# Tuning a nanobody against a DUF1902 protein

The target was a protein from Nitrobacteraceae containing DUF1902, a domain of unknown function. Its binding site spanned a set of strands, their neighbouring loops and one face of a helix.

Target sequence: MSPLVIRVDYDEEAGVWVAQSDQIPLVTEADTFEILYRKMPDLIQDVLADNGDPRAGADVPFELITQSNAKPRFRVA

Starting nanobody, 120 residues: QVQLVETGGGLVQAGGSLRLSCAASGNISSISTMGWFRQAPGKQRELVAAILGSGKLVYADSVKGRFTISRDNTKGSVYLQMNSLKPEDTAVYYCAAFVDDGDGNVKSYWGRGTQVTVSS

Residues are numbered sequentially along each chain, not by an antibody scheme. Every structure and binding outcome here was a computed prediction, not a measurement.

At the start, the nanobody's CDR2 loop lay against the target's strands near Val18 and Glu29, while CDR3 met the helix at Lys39, Leu43, Asp46 and Asp50. Framework residues Phe37, Arg45 and Trp110 gathered around the target's Pro25. Each mutant was made from, and compared with, the best design so far, called the current lead.

## 1. T33Q and A50L

The T33Q/A50L mutant's predicted affinity for the target fell sharply. The nanobody's Thr33 in CDR1 and Ala50 in CDR2 had only grazed the target's Val27. Longer side chains may have crowded this spot, but the mutant could not be placed reliably, so the cause remained uncertain. The starting design stayed the current lead.

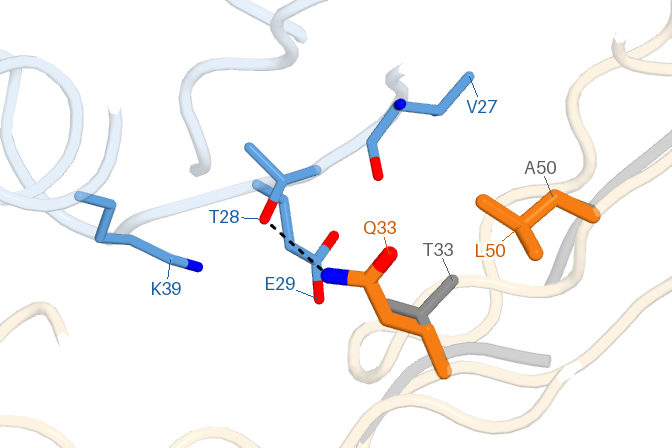
T33Q and A50L near target Val27 and Thr28, with old side chains gray, new ones orange and target residues blue. Dashes in these pictures mark polar contacts in a single prediction; the discussion ignores those that don't recur across predictions.

## 2. L52M and S54A

With L52M and S54A engineered into CDR2, the target was predicted to find the nanobody a looser partner. Leu52 had rested on the target's Val18 and Glu29, and Ser54 had touched target Val16 and hydrogen-bonded to Glu29 through both backbone and side chain. Alanine lacks the hydroxyl, a plausible cost, although no trustworthy pose emerged to show it. Neither mutation was kept.

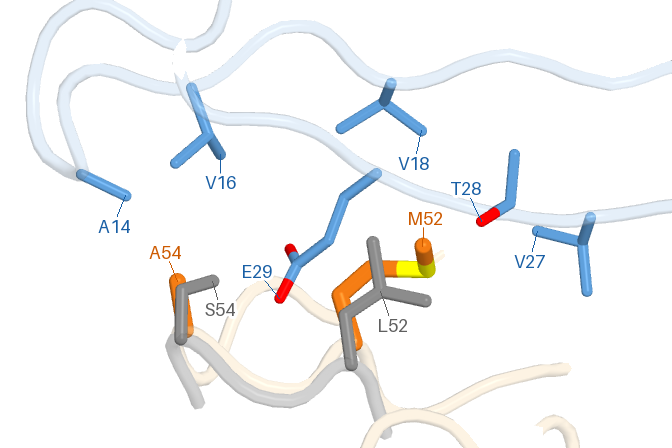
L52M and S54A beside target Val16, Val18 and Glu29.

## 3. L52M and K107N

L52M and K107N left the nanobody an about equally good binder in the model. The flexible, hydrophobic Met52 spread over the target's Val18, Val27, Thr28 and Glu29, while Asn107 in CDR3 gave up lysine's salt bridge to target Asp46. Both changes may have been harmless, or they may have cancelled. The result hinted that S54A had been the trouble in mutant 2. The current lead was unchanged.

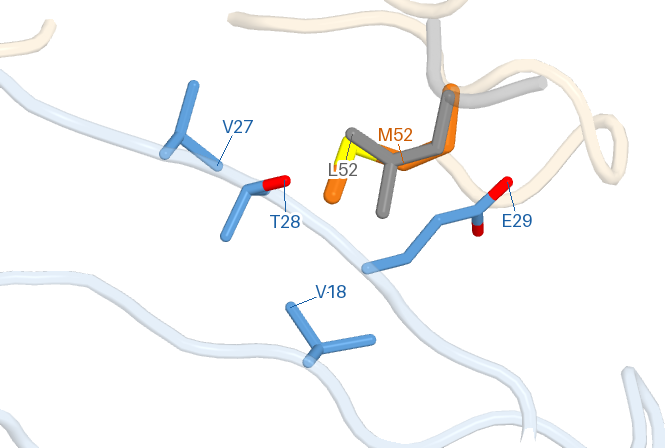
L52M against target Val18, Val27, Thr28 and Glu29.

## 4. N105S and V106T

The N105S/V106T mutant's predicted affinity increased greatly. In CDR3, Val106 had packed against the target's Lys39 and Leu43. Threonine, similar in shape but bearing a hydroxyl, preserved that packing and added a hydrogen bond to Lys39. The nanobody's Phe37 and Phe98 also gained contact with target Val27.

Asn105 had brushed target Asp42, whereas Ser105 made no lasting contact. Threonine was thus the likelier contributor, though this pair could not establish it. The mutant became the current lead.

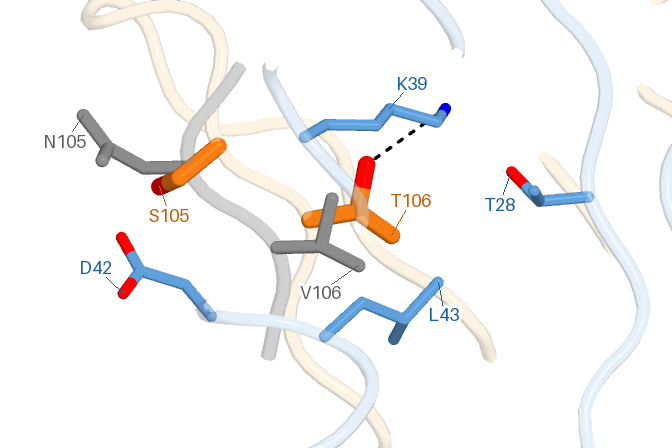
V106T and N105S near target Lys39, Asp42 and Leu43.

## 5. K56P

Once K56P was introduced, the target was expected to find the nanobody a tighter partner. Lys56 in CDR2 had formed a salt bridge with the target's Asp11. Proline surrendered it but nestled against Asp11, Ala14 and Val18, and the nanobody's Leu52 extended its contacts to target Val27 and Thr28. Close packing, perhaps with a stiffer loop, apparently outweighed the ion pair. K56P joined the current lead.

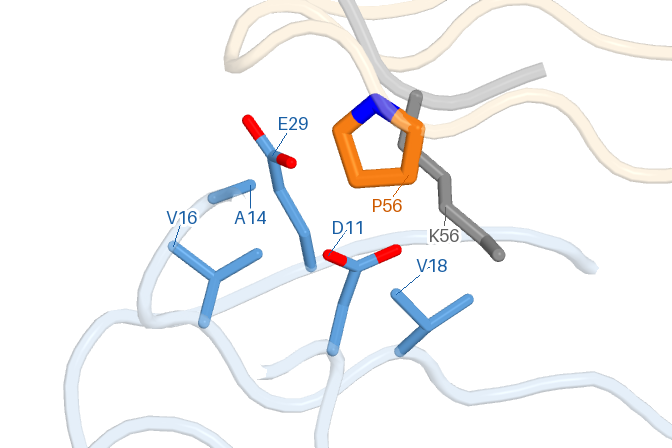
K56P beside target Asp11, Ala14 and Val18.

## 6. F98L

F98L made the nanobody a much weaker predicted binder. Phe98 in CDR3 had covered a hydrophobic patch formed by the target's Leu26, Val27 and Leu43, whereas leucine scarcely reached Val27. The hydrogen bond from the nanobody's Thr106 to target Lys39 also disappeared. Leucine was probably too small to fill the space, and Phe98 was retained.

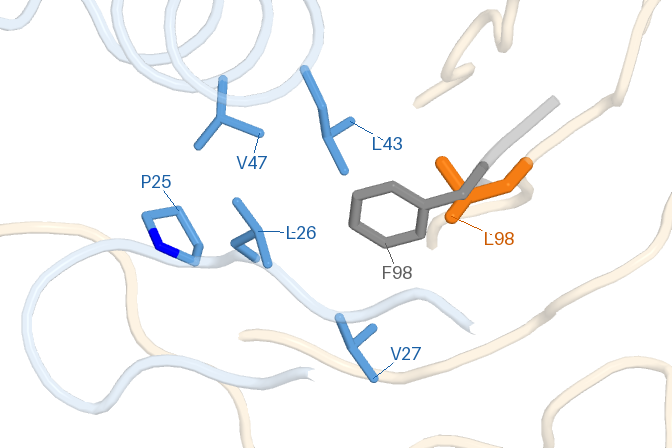
F98L near target Leu26, Val27 and Leu43.

## 7. G53A and G102L

The G53A/G102L mutant's modelled affinity increased. The contacts did not explain why: Ala53 in CDR2 lost glycine's backbone hydrogen bond to the target's Glu29, and position 102 in CDR3 had no steady contact before or after. Replacing glycines can restrict a loop's motion, but that remained conjecture, and neither mutation could be credited alone. Both entered the current lead.

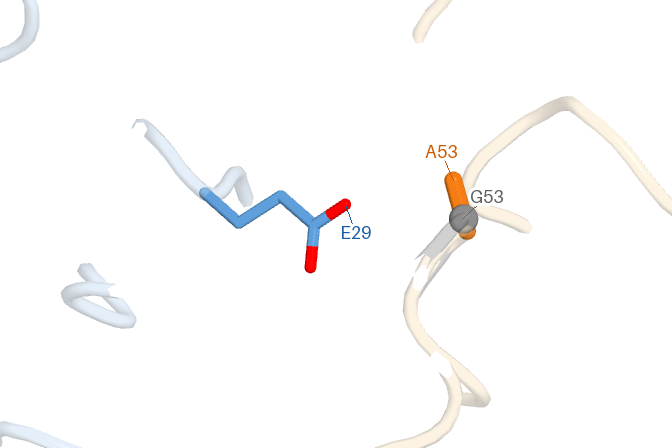
G53A beside target Glu29.

## 8. S108M

With S108M in place, the target was predicted to find the nanobody a looser partner. Ser108 in CDR3 had hydrogen-bonded to the target's Asp46 and Asp50. Methionine lay against those residues and Val47 but formed no such bonds, and the nanobody's Phe37 lost contact with target Leu26 and Val27. This acidic stretch of helix seemed better served by a small hydrogen-bond donor, so serine stayed.

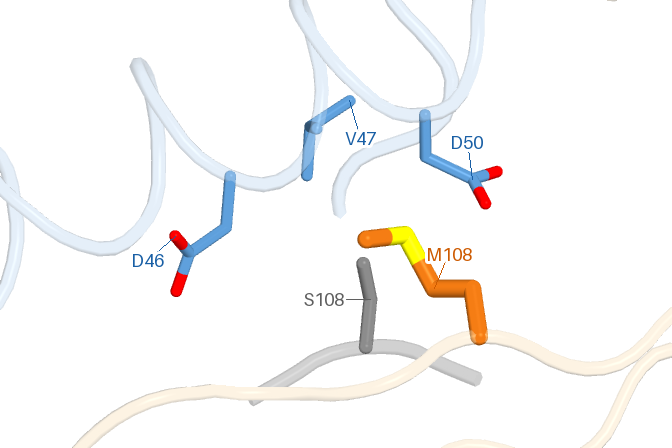
S108M against target Asp46, Val47 and Asp50.

## 9. T106Y

T106Y left the nanobody a far weaker binder by prediction. Tyrosine still touched the target's Leu43 and made a backbone hydrogen bond to Asp46, but threonine's bond to Lys39 was gone. The nanobody's Phe37 and Arg45 also lost their hold on target residues 25 to 27, suggesting that the large ring shifted the binder. The mutation was dropped.

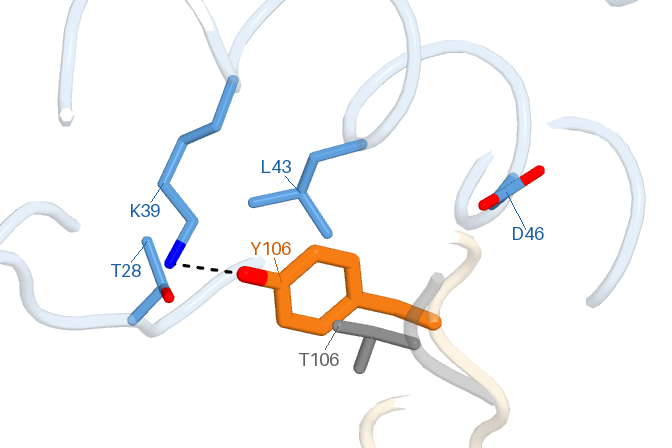
T106Y near target Lys39, Leu43 and Asp46, with the old binder laid onto the new pose.

## 10. L52R and V58L

The L52R/V58L mutant's predicted affinity decreased. Arg52 formed salt bridges with the target's Asp11 and Glu29 but abandoned leucine's packing on Val27 and Thr28. Position 58, also in CDR2, touched the target only lightly with either side chain. The new charge pairs may not have repaid the lost packing, although the two mutations were not separated. Neither was carried forward.

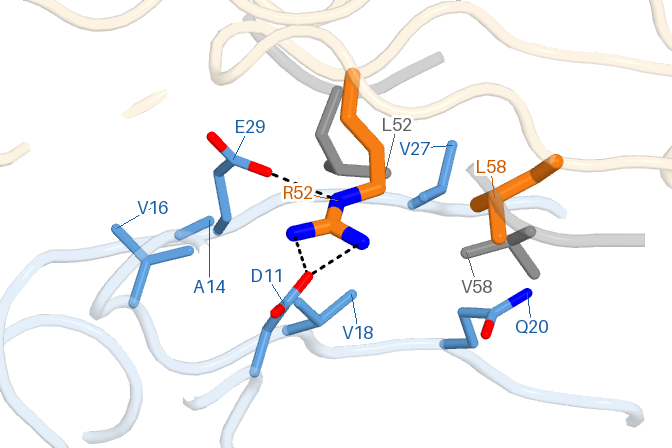
L52R and V58L near target Asp11, Val18, Val27 and Glu29.

## 11. G104S and T106F

Given G104S and T106F, the nanobody was expected to be a looser partner for the target. Position 104 in CDR3 merely traded a glancing contact with target Lys39 for one with Asp46. Phe106 lay on the target's Leu43, Asp46 and Val47 but could not supply threonine's hydrogen bond to Lys39. Framework contacts with target residues 25 to 27 were lost, as with tyrosine, again suggesting unwelcome bulk. The current lead stood.

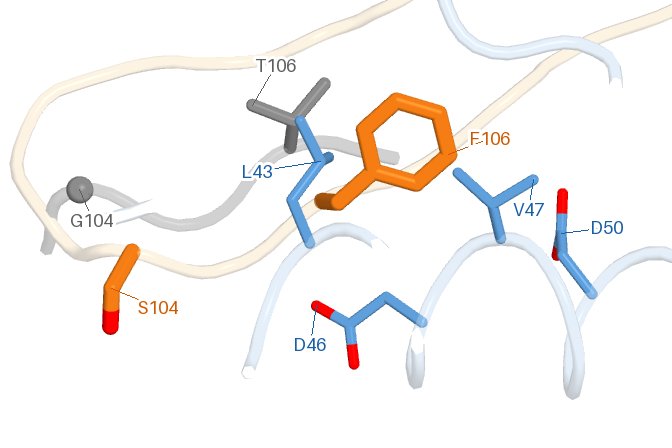
T106F and G104S beside target Leu43, Asp46 and Val47, with the old binder laid onto the new pose.

## 12. A50V and F98E

A50V and F98E left the nanobody a much weaker binder in the model. Val50 packed on the target's Val27, as alanine did in the current lead. Glu98 hydrogen-bonded to target Thr28 but gave up phenylalanine's contacts with Leu26 and Val27. A carboxylate beside this hydrophobic patch was the likelier liability, though valine could have contributed. Both were discarded.

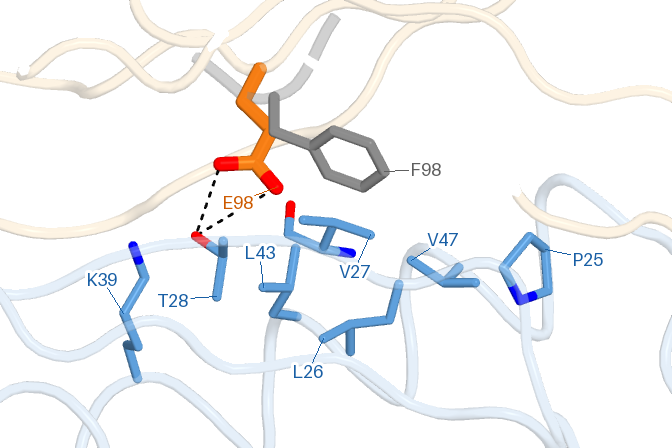
F98E near target Leu26, Val27 and Thr28.

## 13. A53G and S54N

The A53G/S54N mutant's computed affinity decreased. Restoring Gly53 recovered its backbone hydrogen bond to the target's Glu29, while Asn54 kept serine's bonding to Glu29 and added packing on target Val16 and Glu29. These richer contacts did not account for the decline. Renewed loop flexibility was one possibility, but the asparagine could equally have been responsible. Ala53 and Ser54 remained.

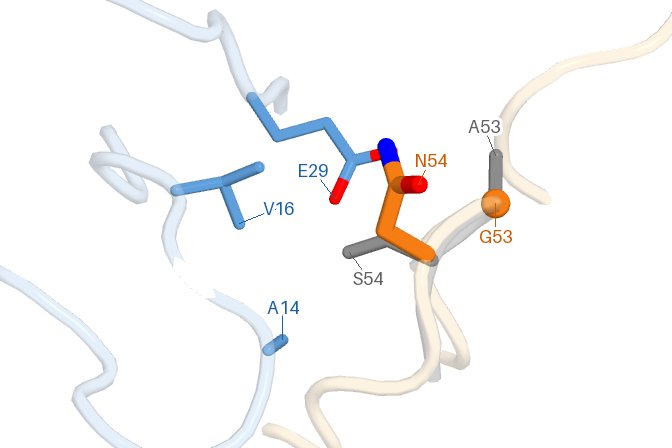
S54N and A53G beside target Val16 and Glu29.

## 14. L52E

With L52E engineered in, the target was predicted to find the nanobody a far looser partner. Leucine's packing across the target's Val18, Val27, Thr28 and Glu29 vanished, and the new carboxylate sat close to that of Glu29. Charge repulsion probably compounded the loss of hydrophobic contact. Leu52 was kept.

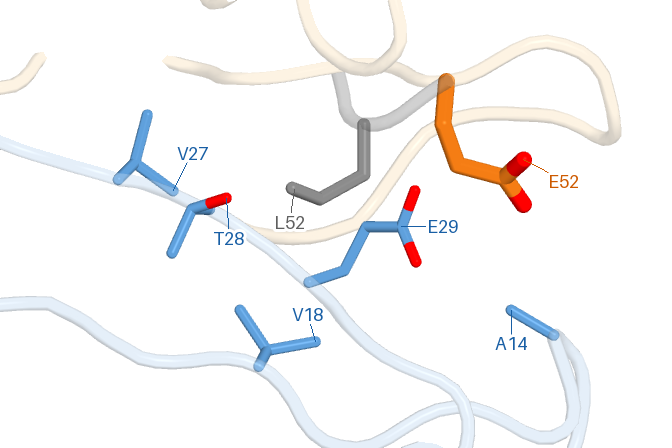
L52E near target Val18, Val27 and Glu29.

## 15. T106V

T106V made the nanobody a much weaker predicted binder. Valine packed against the target's Lys39 and Leu43 but could not hydrogen-bond to the lysine. Because Ser105 was still present, this reversal isolated position 106, and because the side chains are so alike in shape, it pointed to the hydroxyl as the valuable feature. Threonine stayed in the current lead.

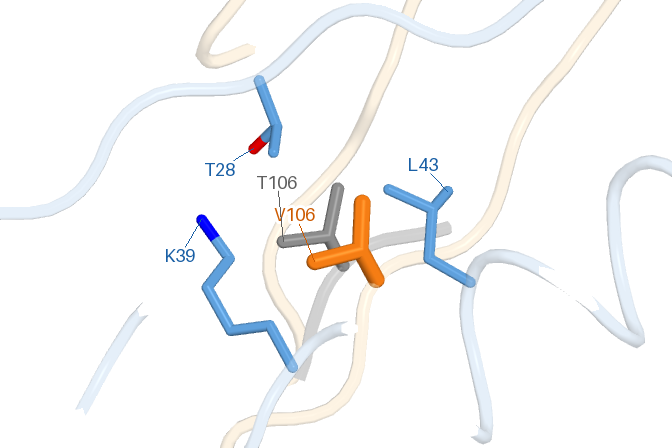
T106V against target Lys39 and Leu43.

## 16. L52W

The L52W mutant's predicted affinity dropped steeply. Tryptophan touched the same target residues as leucine and even hydrogen-bonded to the backbone of target Thr28. However, the nanobody's Ser54 lost its backbone bond to target Glu29, and its Phe37 lost contact with target Leu26. The bulky ring may have pushed neighbouring residues out of place, and it was not adopted.

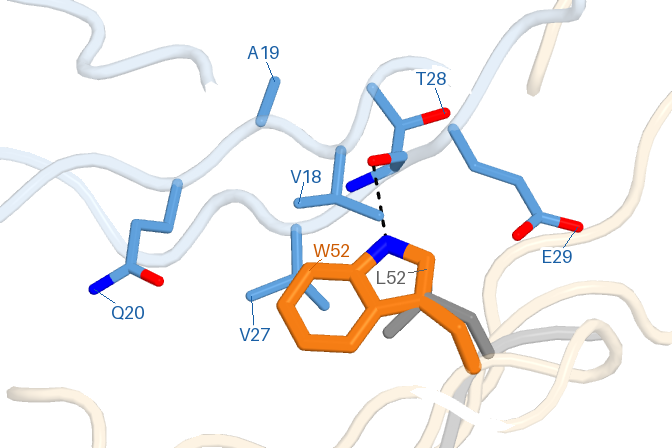
L52W against target Val18, Val27, Thr28 and Glu29.

## 17. F98W

With F98W, the target was expected to find the nanobody a much looser partner. Tryptophan kept phenylalanine's contact with target Val27 but not with Leu26. The nanobody's Phe37 lost both residues, and its Asp100 lost a salt bridge to target Lys39. Since smaller leucine had also fared badly, the site seemed to require a close match in shape. Phe98 was retained.

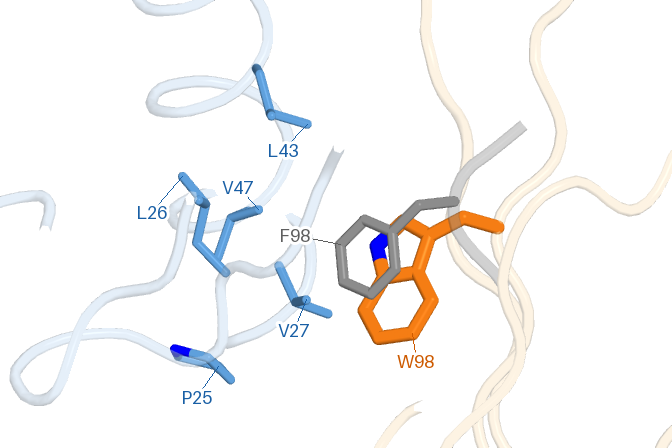
F98W near target Leu26, Val27 and Leu43.

## What the target wanted

The best design was mutant 7, carrying G53A, K56P, G102L, N105S and V106T. It was predicted to bind far better than the starting nanobody, with a confidently modelled interface.

Final sequence: QVQLVETGGGLVQAGGSLRLSCAASGNISSISTMGWFRQAPGKQRELVAAILASGPLVYADSVKGRFTISRDNTKGSVYLQMNSLKPEDTAVYYCAAFVDDLDGSTKSYWGRGTQVTVSS

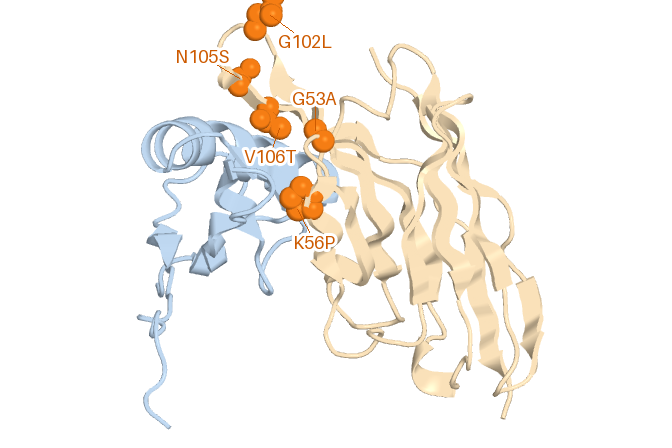
The final complex, with the target pale blue, the binder pale orange and side chains that differ from the start as orange spheres.

The predictions favored closely fitted hydrophobic side chains over the target's strands and adjoining loops: Phe98 on target Leu26 and Val27, Leu52 across target Val18 and Val27 to Glu29, and Pro56 beside target Ala14 and Val18. Methionine appeared tolerable at position 52. The framework's Phe37, never mutated, lost contact with target Leu26 or Val27 in many poorer mutants.

Around this core, they favored small hydroxyl side chains facing the target's charges: Thr106 for Lys39, Ser108 for Asp46 and Asp50, and, less certainly, Ser54 for Glu29. Ala53 and Leu102 were favored as a pair, for reasons unresolved.

They disfavored charge or tryptophan at binder positions 52 and 98, leucine at 98, valine or aromatic rings at 106, methionine at 108, and enlarging 33 and 50 together. A new salt bridge or hydrogen bond offered no predicted advantage when it came with disrupted packing around the target's Val27.